Interviewer: What surface of the target does this binder cover?

Designer: A mostly helical face of an HTH cro/C1-type domain-containing protein from Actinomycetota: a leucine-rich patch bordered by arginines and glutamates. Every structure and outcome here is computed, and none is measured.

Interviewer: The target sequence is: MSEDEGVLAARVDHLFRTVRADDGGEYTFEEVAEAIRAKGGPTISATYLWQLRKGVRDNPTKRHVEALASFFGVPPAYFFDAAEAARIDAELTLLNALRDAPVRQLALRARGLSDKSLATIAEMVERVRELEGLSQEDGSR

The starting minibinder, 63 residues long, is: LSPALEAAVERFARIAIETGDPPGALTIHIAEMLDDGVSLPQIVRAAYEHRVFVERRQREARQ

The two are predicted to dock like this:
Amino acid sequence: MSEDEGVLAARVDHLFRTVRADDGGEYTFEEVAEAIRAKGGPTISATYLWQLRKGVRDNPTKRHVEALASFFGVPPAYFFDAAEAARIDAELTLLNALRDAPVRQLALRARGLSDKSLATIAEMVERVRELEGLSQEDGSR
Amino acid sequence: LSPALEAAVERFARIAIETGDPPGALTIHIAEMLDDGVSLPQIVRAAYEHRVFVERRQREARQ
């Protein structure tokens, strides 16, 4: 599709679900709208954001796309370029895995290790994931 | 991004190139930002800049 209709809504929804507020909940539409306005961006209503997320609207202006992208920290291409969306979605997956404190603590304890040691740890993680049945999916899921 | 975060992105991008493991370097940097209380939108922006930085350096090295 550059049938951006369903794809745009899905990517907006994914950002709300994965780029969380400091309290761990999703940003409200009001919070996003206010943050955009506070930075000198366009006036965007909470209802409009809801409509974009649900696919009721699928024709945002360039300014709206740029402001929304900027709020979440993604390039505007996230909404329109499948390859860029895939790369960013992989980064969001990593980010959200690291929000789990035990996972993050492991990563931080790896700081200062040699490149060789870090590679060894990555291999161990892969072996554990295989034992749990997680990494046997060849990227299809 | 703040000047400190921009400097950190550059540092971790250099490590990514030296080790040949950009995902590993990025992982550690994301973990640090989370522990420091950096907001998720800023972390997402830093992750993007990390990748752009690495790609640019790799492209320049091939020329």

How do they meet?

Designer: The binder's second helix lays T27, I30, A31 and L34 across target leucines 94, 95, 98 and 108. Its third helix runs from the target loop at V19 and R20, past G73, to E84 and E91. Each candidate mutates the best binder so far, the parent.

Interviewer: Does L to I at position 34, with L to E at 40 and I to A at 43, improve binding?

Designer: No, predicted binding is worse. Binder I34 loses target R99, and the small A43 no longer reaches target L95. Binder E40 gains a salt bridge to R99 and a hydrogen bond to the target's R20 backbone. Lost packing may outweigh those gains.

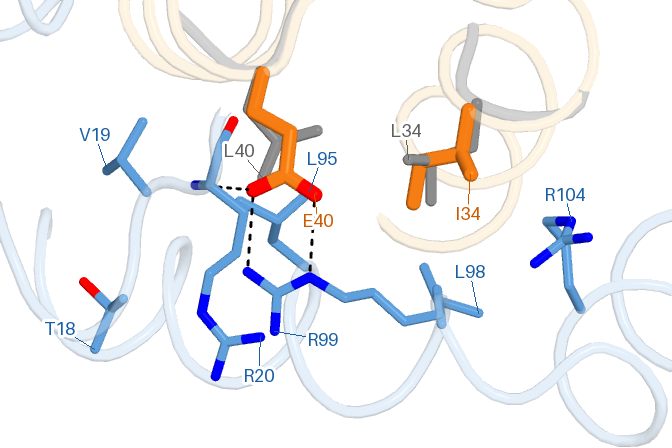
L to E at 40 and L to I at 34, with old side chains gray, new ones orange, and target residues, including R20, L95 and R99, blue. Each close-up shows one of several predicted models, with close polar atoms joined by dashes; the text counts only contacts that most of the models share.

Interviewer: Is L to E at position 40 with R to A at 56 a gain or a loss?

Designer: Seemingly a wash, as modelled. Binder E40 makes the same polar links, and position 56 has no lasting contact either way. The pose shifts, parting binder L34 from target R99 and binder I43 from target L95, which may offset the new bonds.

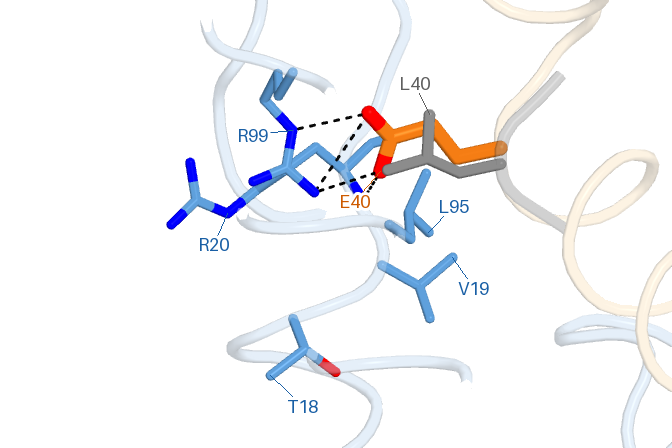
L to E at 40 beside target R20, L95 and R99.

Interviewer: Suppose I order I to V at position 30, L to V at 40 and A to G at 47. Better or worse?

Designer: Far worse in prediction, with no reliable placement on the target. In the parent, I30 and L40 both touch target L95. Valines reach less far and glycine can loosen a helix, but their effects are inseparable here.

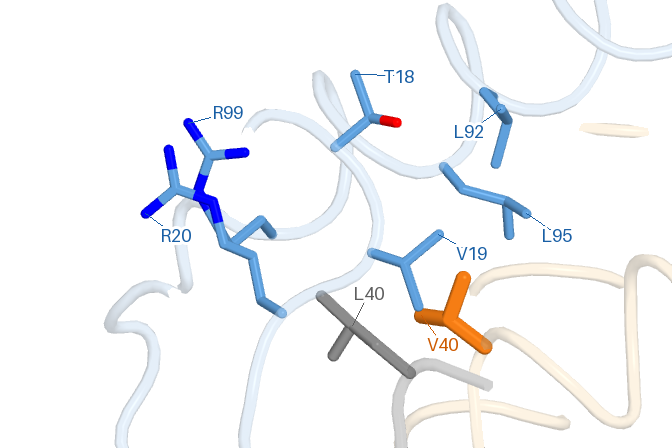
L to V at 40 near target V19, R20 and L95.

Interviewer: Is binding preserved, improved or reduced after I to L at position 28, D to A at 35 and Y to R at 48?

Designer: Greatly reduced, the prediction says, and the binding geometry is uncertain. The parent's I28 rests against target R111 and its Y48 against target P75, so disturbing either could contribute.

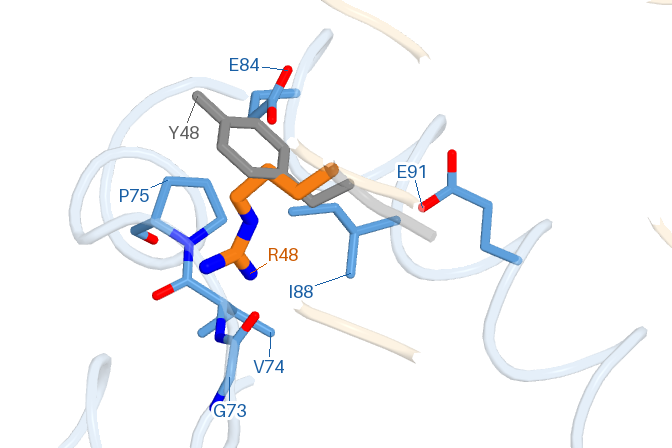
Y to R at 48, overlaid on the parent's pose near target P75, E84 and I88.

Interviewer: What consequence does F to Y at position 12 have?

Designer: Predicted binding becomes stronger, making this the parent. Binder F12 has no stable contact, whereas Y12, with its added hydroxyl, grazes target R111. Binder D35 also gains a hydrogen bond to target Q105, so the benefit may be indirect.

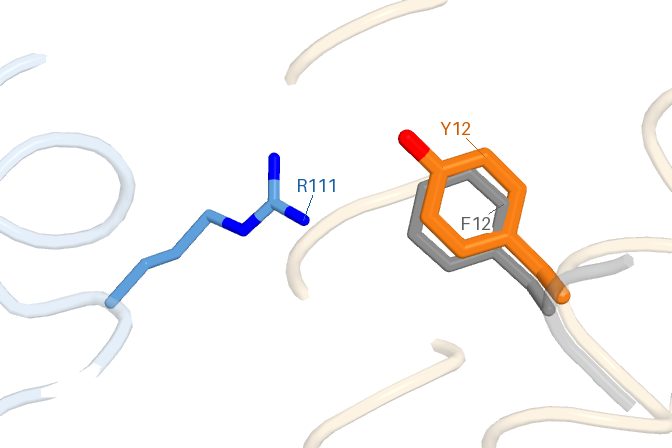
F to Y at 12 beside target R111.

Interviewer: Do I to L at position 30, E to L at 32 and D to P at 35 help?

Designer: No, computed binding is far worse, without a dependable pose. The parent's I30 sits among target leucines, its E32 brushes target L108, and its D35 bonds to target R104 and Q105. Proline cannot make those bonds and may distort the helix, though any of the mutations could matter.

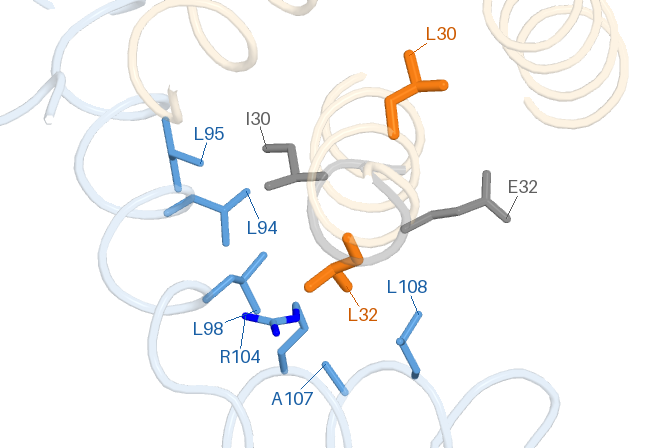
E to L at 32 and I to L at 30, overlaid on the parent's pose near target L94, L98 and L108.

Interviewer: Gain or loss for D to E at position 35?

Designer: Seemingly neither, in the prediction. Glutamate keeps the salt bridge to target R104 and the hydrogen bond to Q105. Its extra length adds packing against target R104 and L108, without evident benefit.

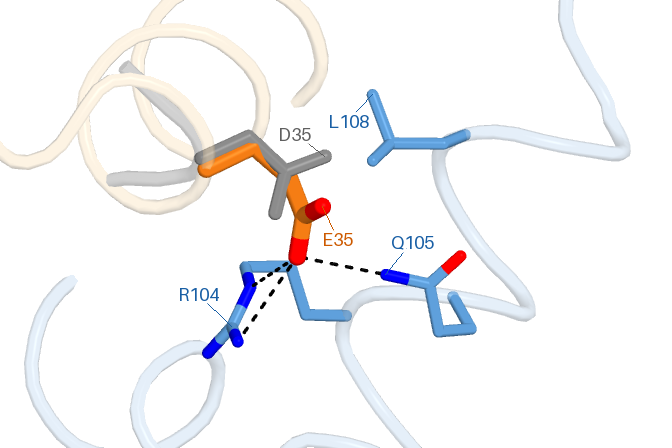
D to E at 35 with target R104, Q105 and L108.

Interviewer: Would a candidate combining P to L at position 23, D to E at 35 and L to E at 40 bind better or worse?

Designer: Better; predicted binding improves, and all three mutations carry forward. Unlike the proline, binder L23 skims target L94. Binder E35 keeps its polar partners, while E40 trades packing on target V19 for bonds to R99 and the R20 backbone. Binder L26, A47 and Y48 gain contact with target L94, E91 and I88 respectively. Both glutamates appear in earlier neutral candidates, so removing proline may help settle the helix, but that change is not isolated.

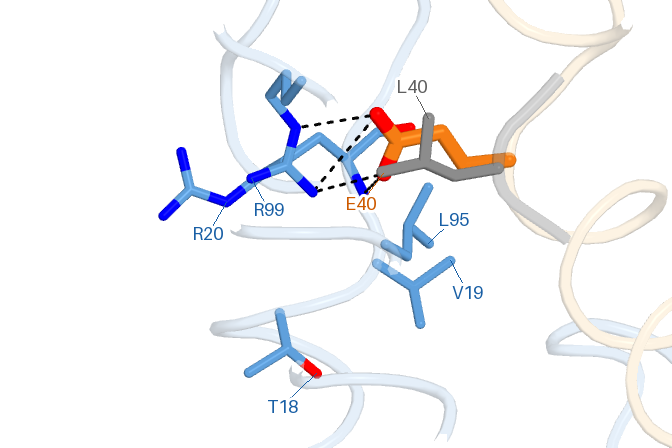
L to E at 40 among target V19, R20, L95 and R99.

Interviewer: Does E to D at position 40 preserve, improve or reduce binding?

Designer: It is predicted to preserve it. The shorter acid retains both bonds to target R20 and R99, although binder V44 loses target V19 and L92. The parent keeps E40.

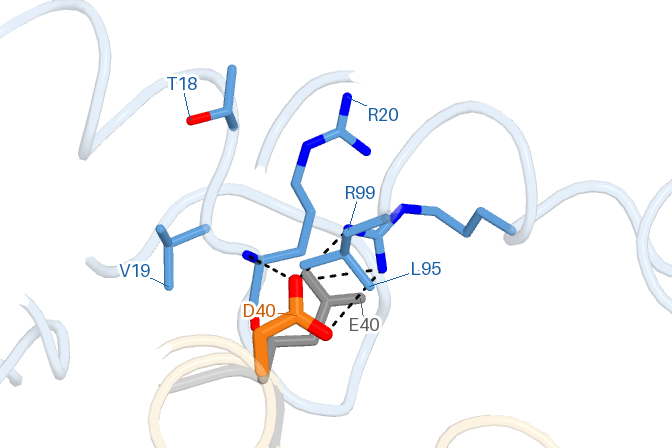
E to D at 40 beside target V19, R20 and R99.

Interviewer: What follows from I to M at position 17 with E to D at 35?

Designer: Expected binding is about unchanged. Neither residue at binder position 17 engages the target steadily. Binder D35 loses target Q105 but still pairs with R104, suggesting that the hydrogen bond is dispensable.

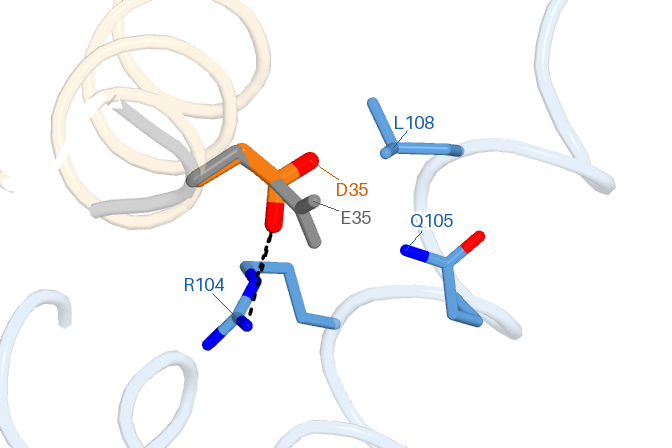
E to D at 35 near target R104, Q105 and L108.

Interviewer: Does A to K at position 47 make it bind better?

Designer: No, predicted binding is far worse. Both residues lie against target E91, but lysine forms no salt bridge there, and binder Y48 loses target I88. The site probably lacks room for a long side chain, however attractive its charge looks.

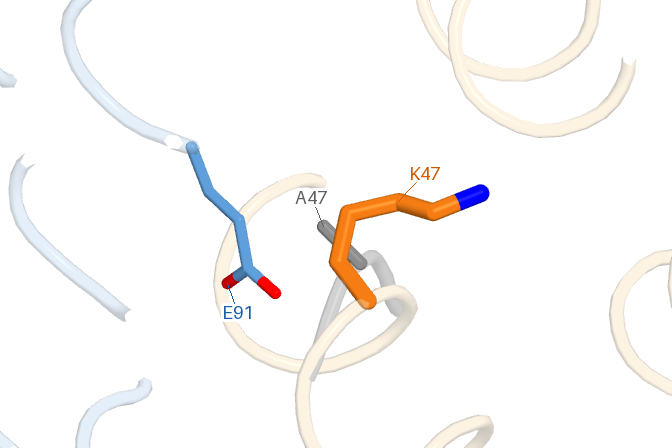
A to K at 47 beside target E91.

Interviewer: Are L to I at position 34, E to Q at 40 and R to P at 51 a gain or a loss?

Designer: A large predicted loss. Binder I34 keeps its neighbours, but Q40 replaces the salt bridge to target R99 with a hydrogen bond. Binder P51 gives up the bridges to target E84 and E91 and may bend its helix. Lost charge pairing is a plausible cause.

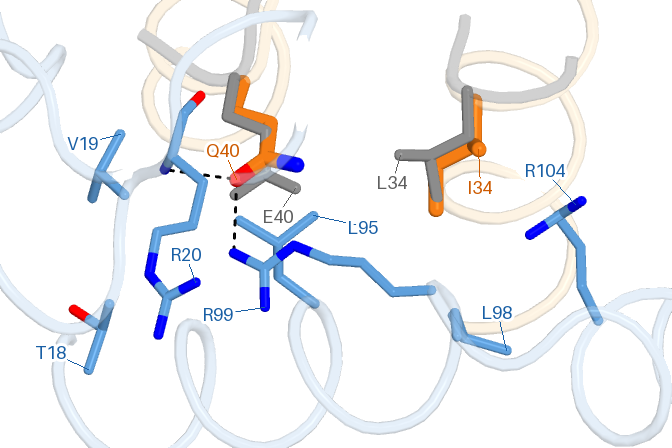
E to Q at 40 and L to I at 34 near target R20, L98 and R99.

Interviewer: If I order L to I at position 34 with S to N at 39, is it better or worse than the parent?

Designer: Neither; it is modelled as about the same. Binder I34 still meets target L95, L98 and R104, and loop position 39 still only grazes target D22. This suggests that isoleucine is not the main problem in the earlier candidates carrying it.

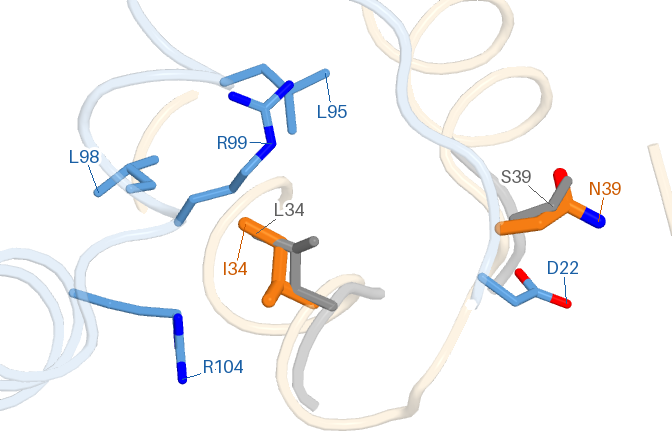
L to I at 34 and S to N at 39 with target D22, L95, L98 and R104.

Interviewer: Is binding preserved, improved or reduced by E to L at position 40 with I to L at 43?

Designer: Sharply reduced, as computed. Binder L40 exchanges the bonds to target R20 and R99 for packing. Position 43 still touches target L95, but binder L34 no longer does. Since earlier parents tolerate L40, altered packing around L95 may share the blame.

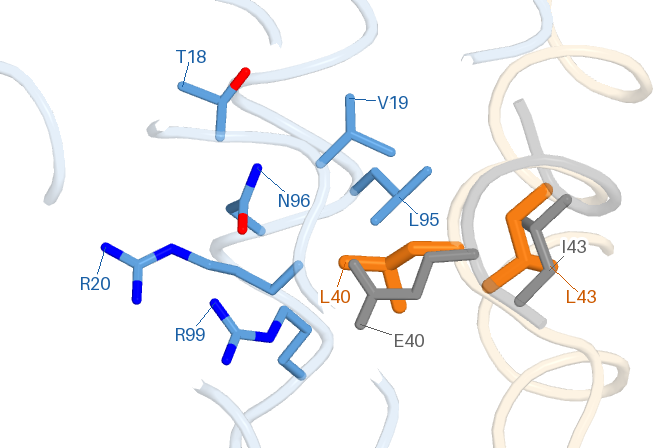
E to L at 40 and I to L at 43 near target R20, L95 and R99.

Interviewer: What do L to F at position 26 and E to R at 35 do?

Designer: Predicted binding becomes much weaker, and no trustworthy arrangement emerges. The parent's L26 touches target L94, and its E35 pairs with target R104. Phenylalanine could crowd the first site, and arginine could be repelled at the second.

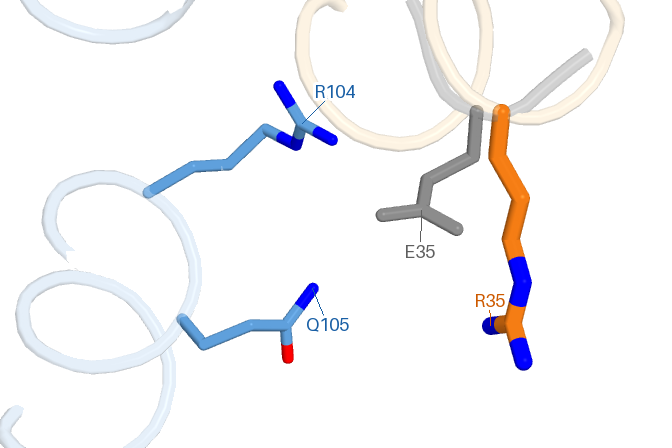
E to R at 35, overlaid on the parent's pose beside target R104 and Q105.

Interviewer: Do H to F at position 50 and F to R at 53 improve binding?

Designer: Yes, predicted binding goes up, and this becomes the parent. Neither position holds a target contact before or after, so the contacts do not explain it.

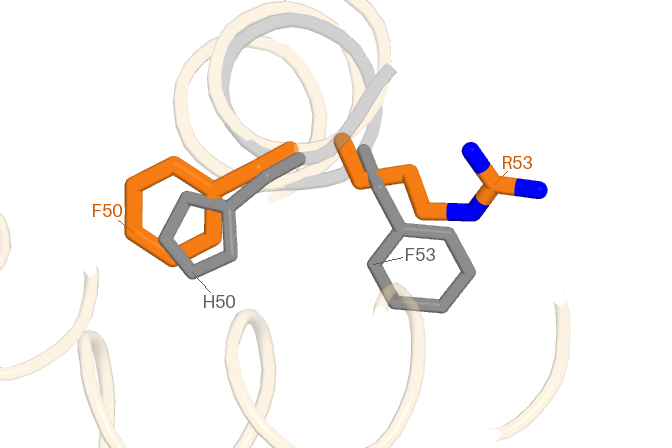
H to F at 50 and F to R at 53, with no target residue close enough to draw.

Interviewer: Gain or loss for E to G at position 32, L to R at 34 and R to G at 51?

Designer: A large computed loss, with the binder's placement unresolved. The glycines remove side chains that pair with target R111, E84 and E91, while arginine puts charge where leucine meets target L95 and L98. Each could hurt.

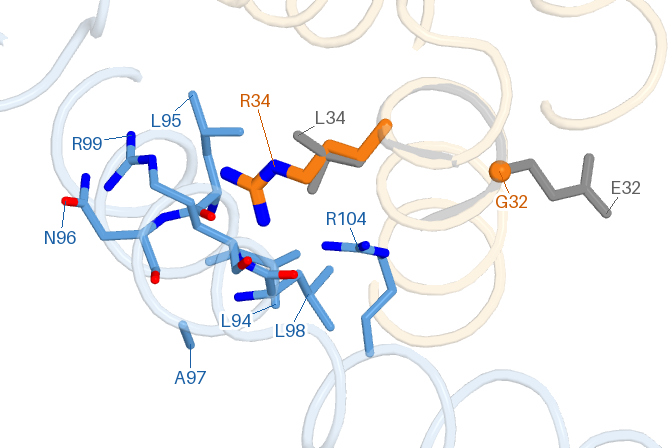
L to R at 34 and E to G at 32, overlaid on the parent's pose near target L95, L98 and R104.

Interviewer: Which design is best overall?

Designer: The one carrying Y12, L23, E35, E40, F50 and R53. It is predicted to bind far better than the start, with a confidently modelled interface. Its sequence is: LSPALEAAVERYARIAIETGDPLGALTIHIAEMLEDGVSEPQIVRAAYEFRVRVERRQREARQ

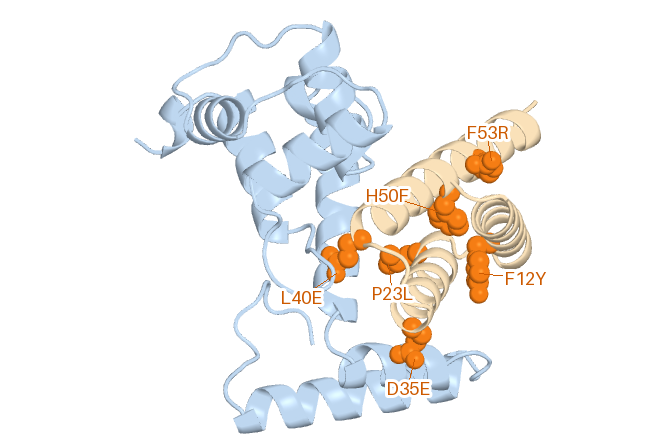
The final complex, with the target pale blue, the binder pale orange, and side chains that differ from the start as orange spheres.

Interviewer: So what does this target want from a binder?

Designer: The predictions favor a hydrophobic centre, with binder L26, I30, L34, I43 and V44 against the target's leucines, flanked by P41 on target Y27 and F72 and by binder Y48 on target P75 and I88. Around it they favor complementary charges: acids at binder positions 32, 35 and 40 facing target R111, R104 and R99, and binder R51 facing target E84 and E91. Either acid serves at 35 and 40, tyrosine beats phenylalanine at 12, and alanine fares far better than lysine at 47.

Less certainly, because those mutations come in groups, they argue against shrinking or charging the hydrophobic centre, placing a positive charge at 35, and putting proline or glycine into the contacting helices.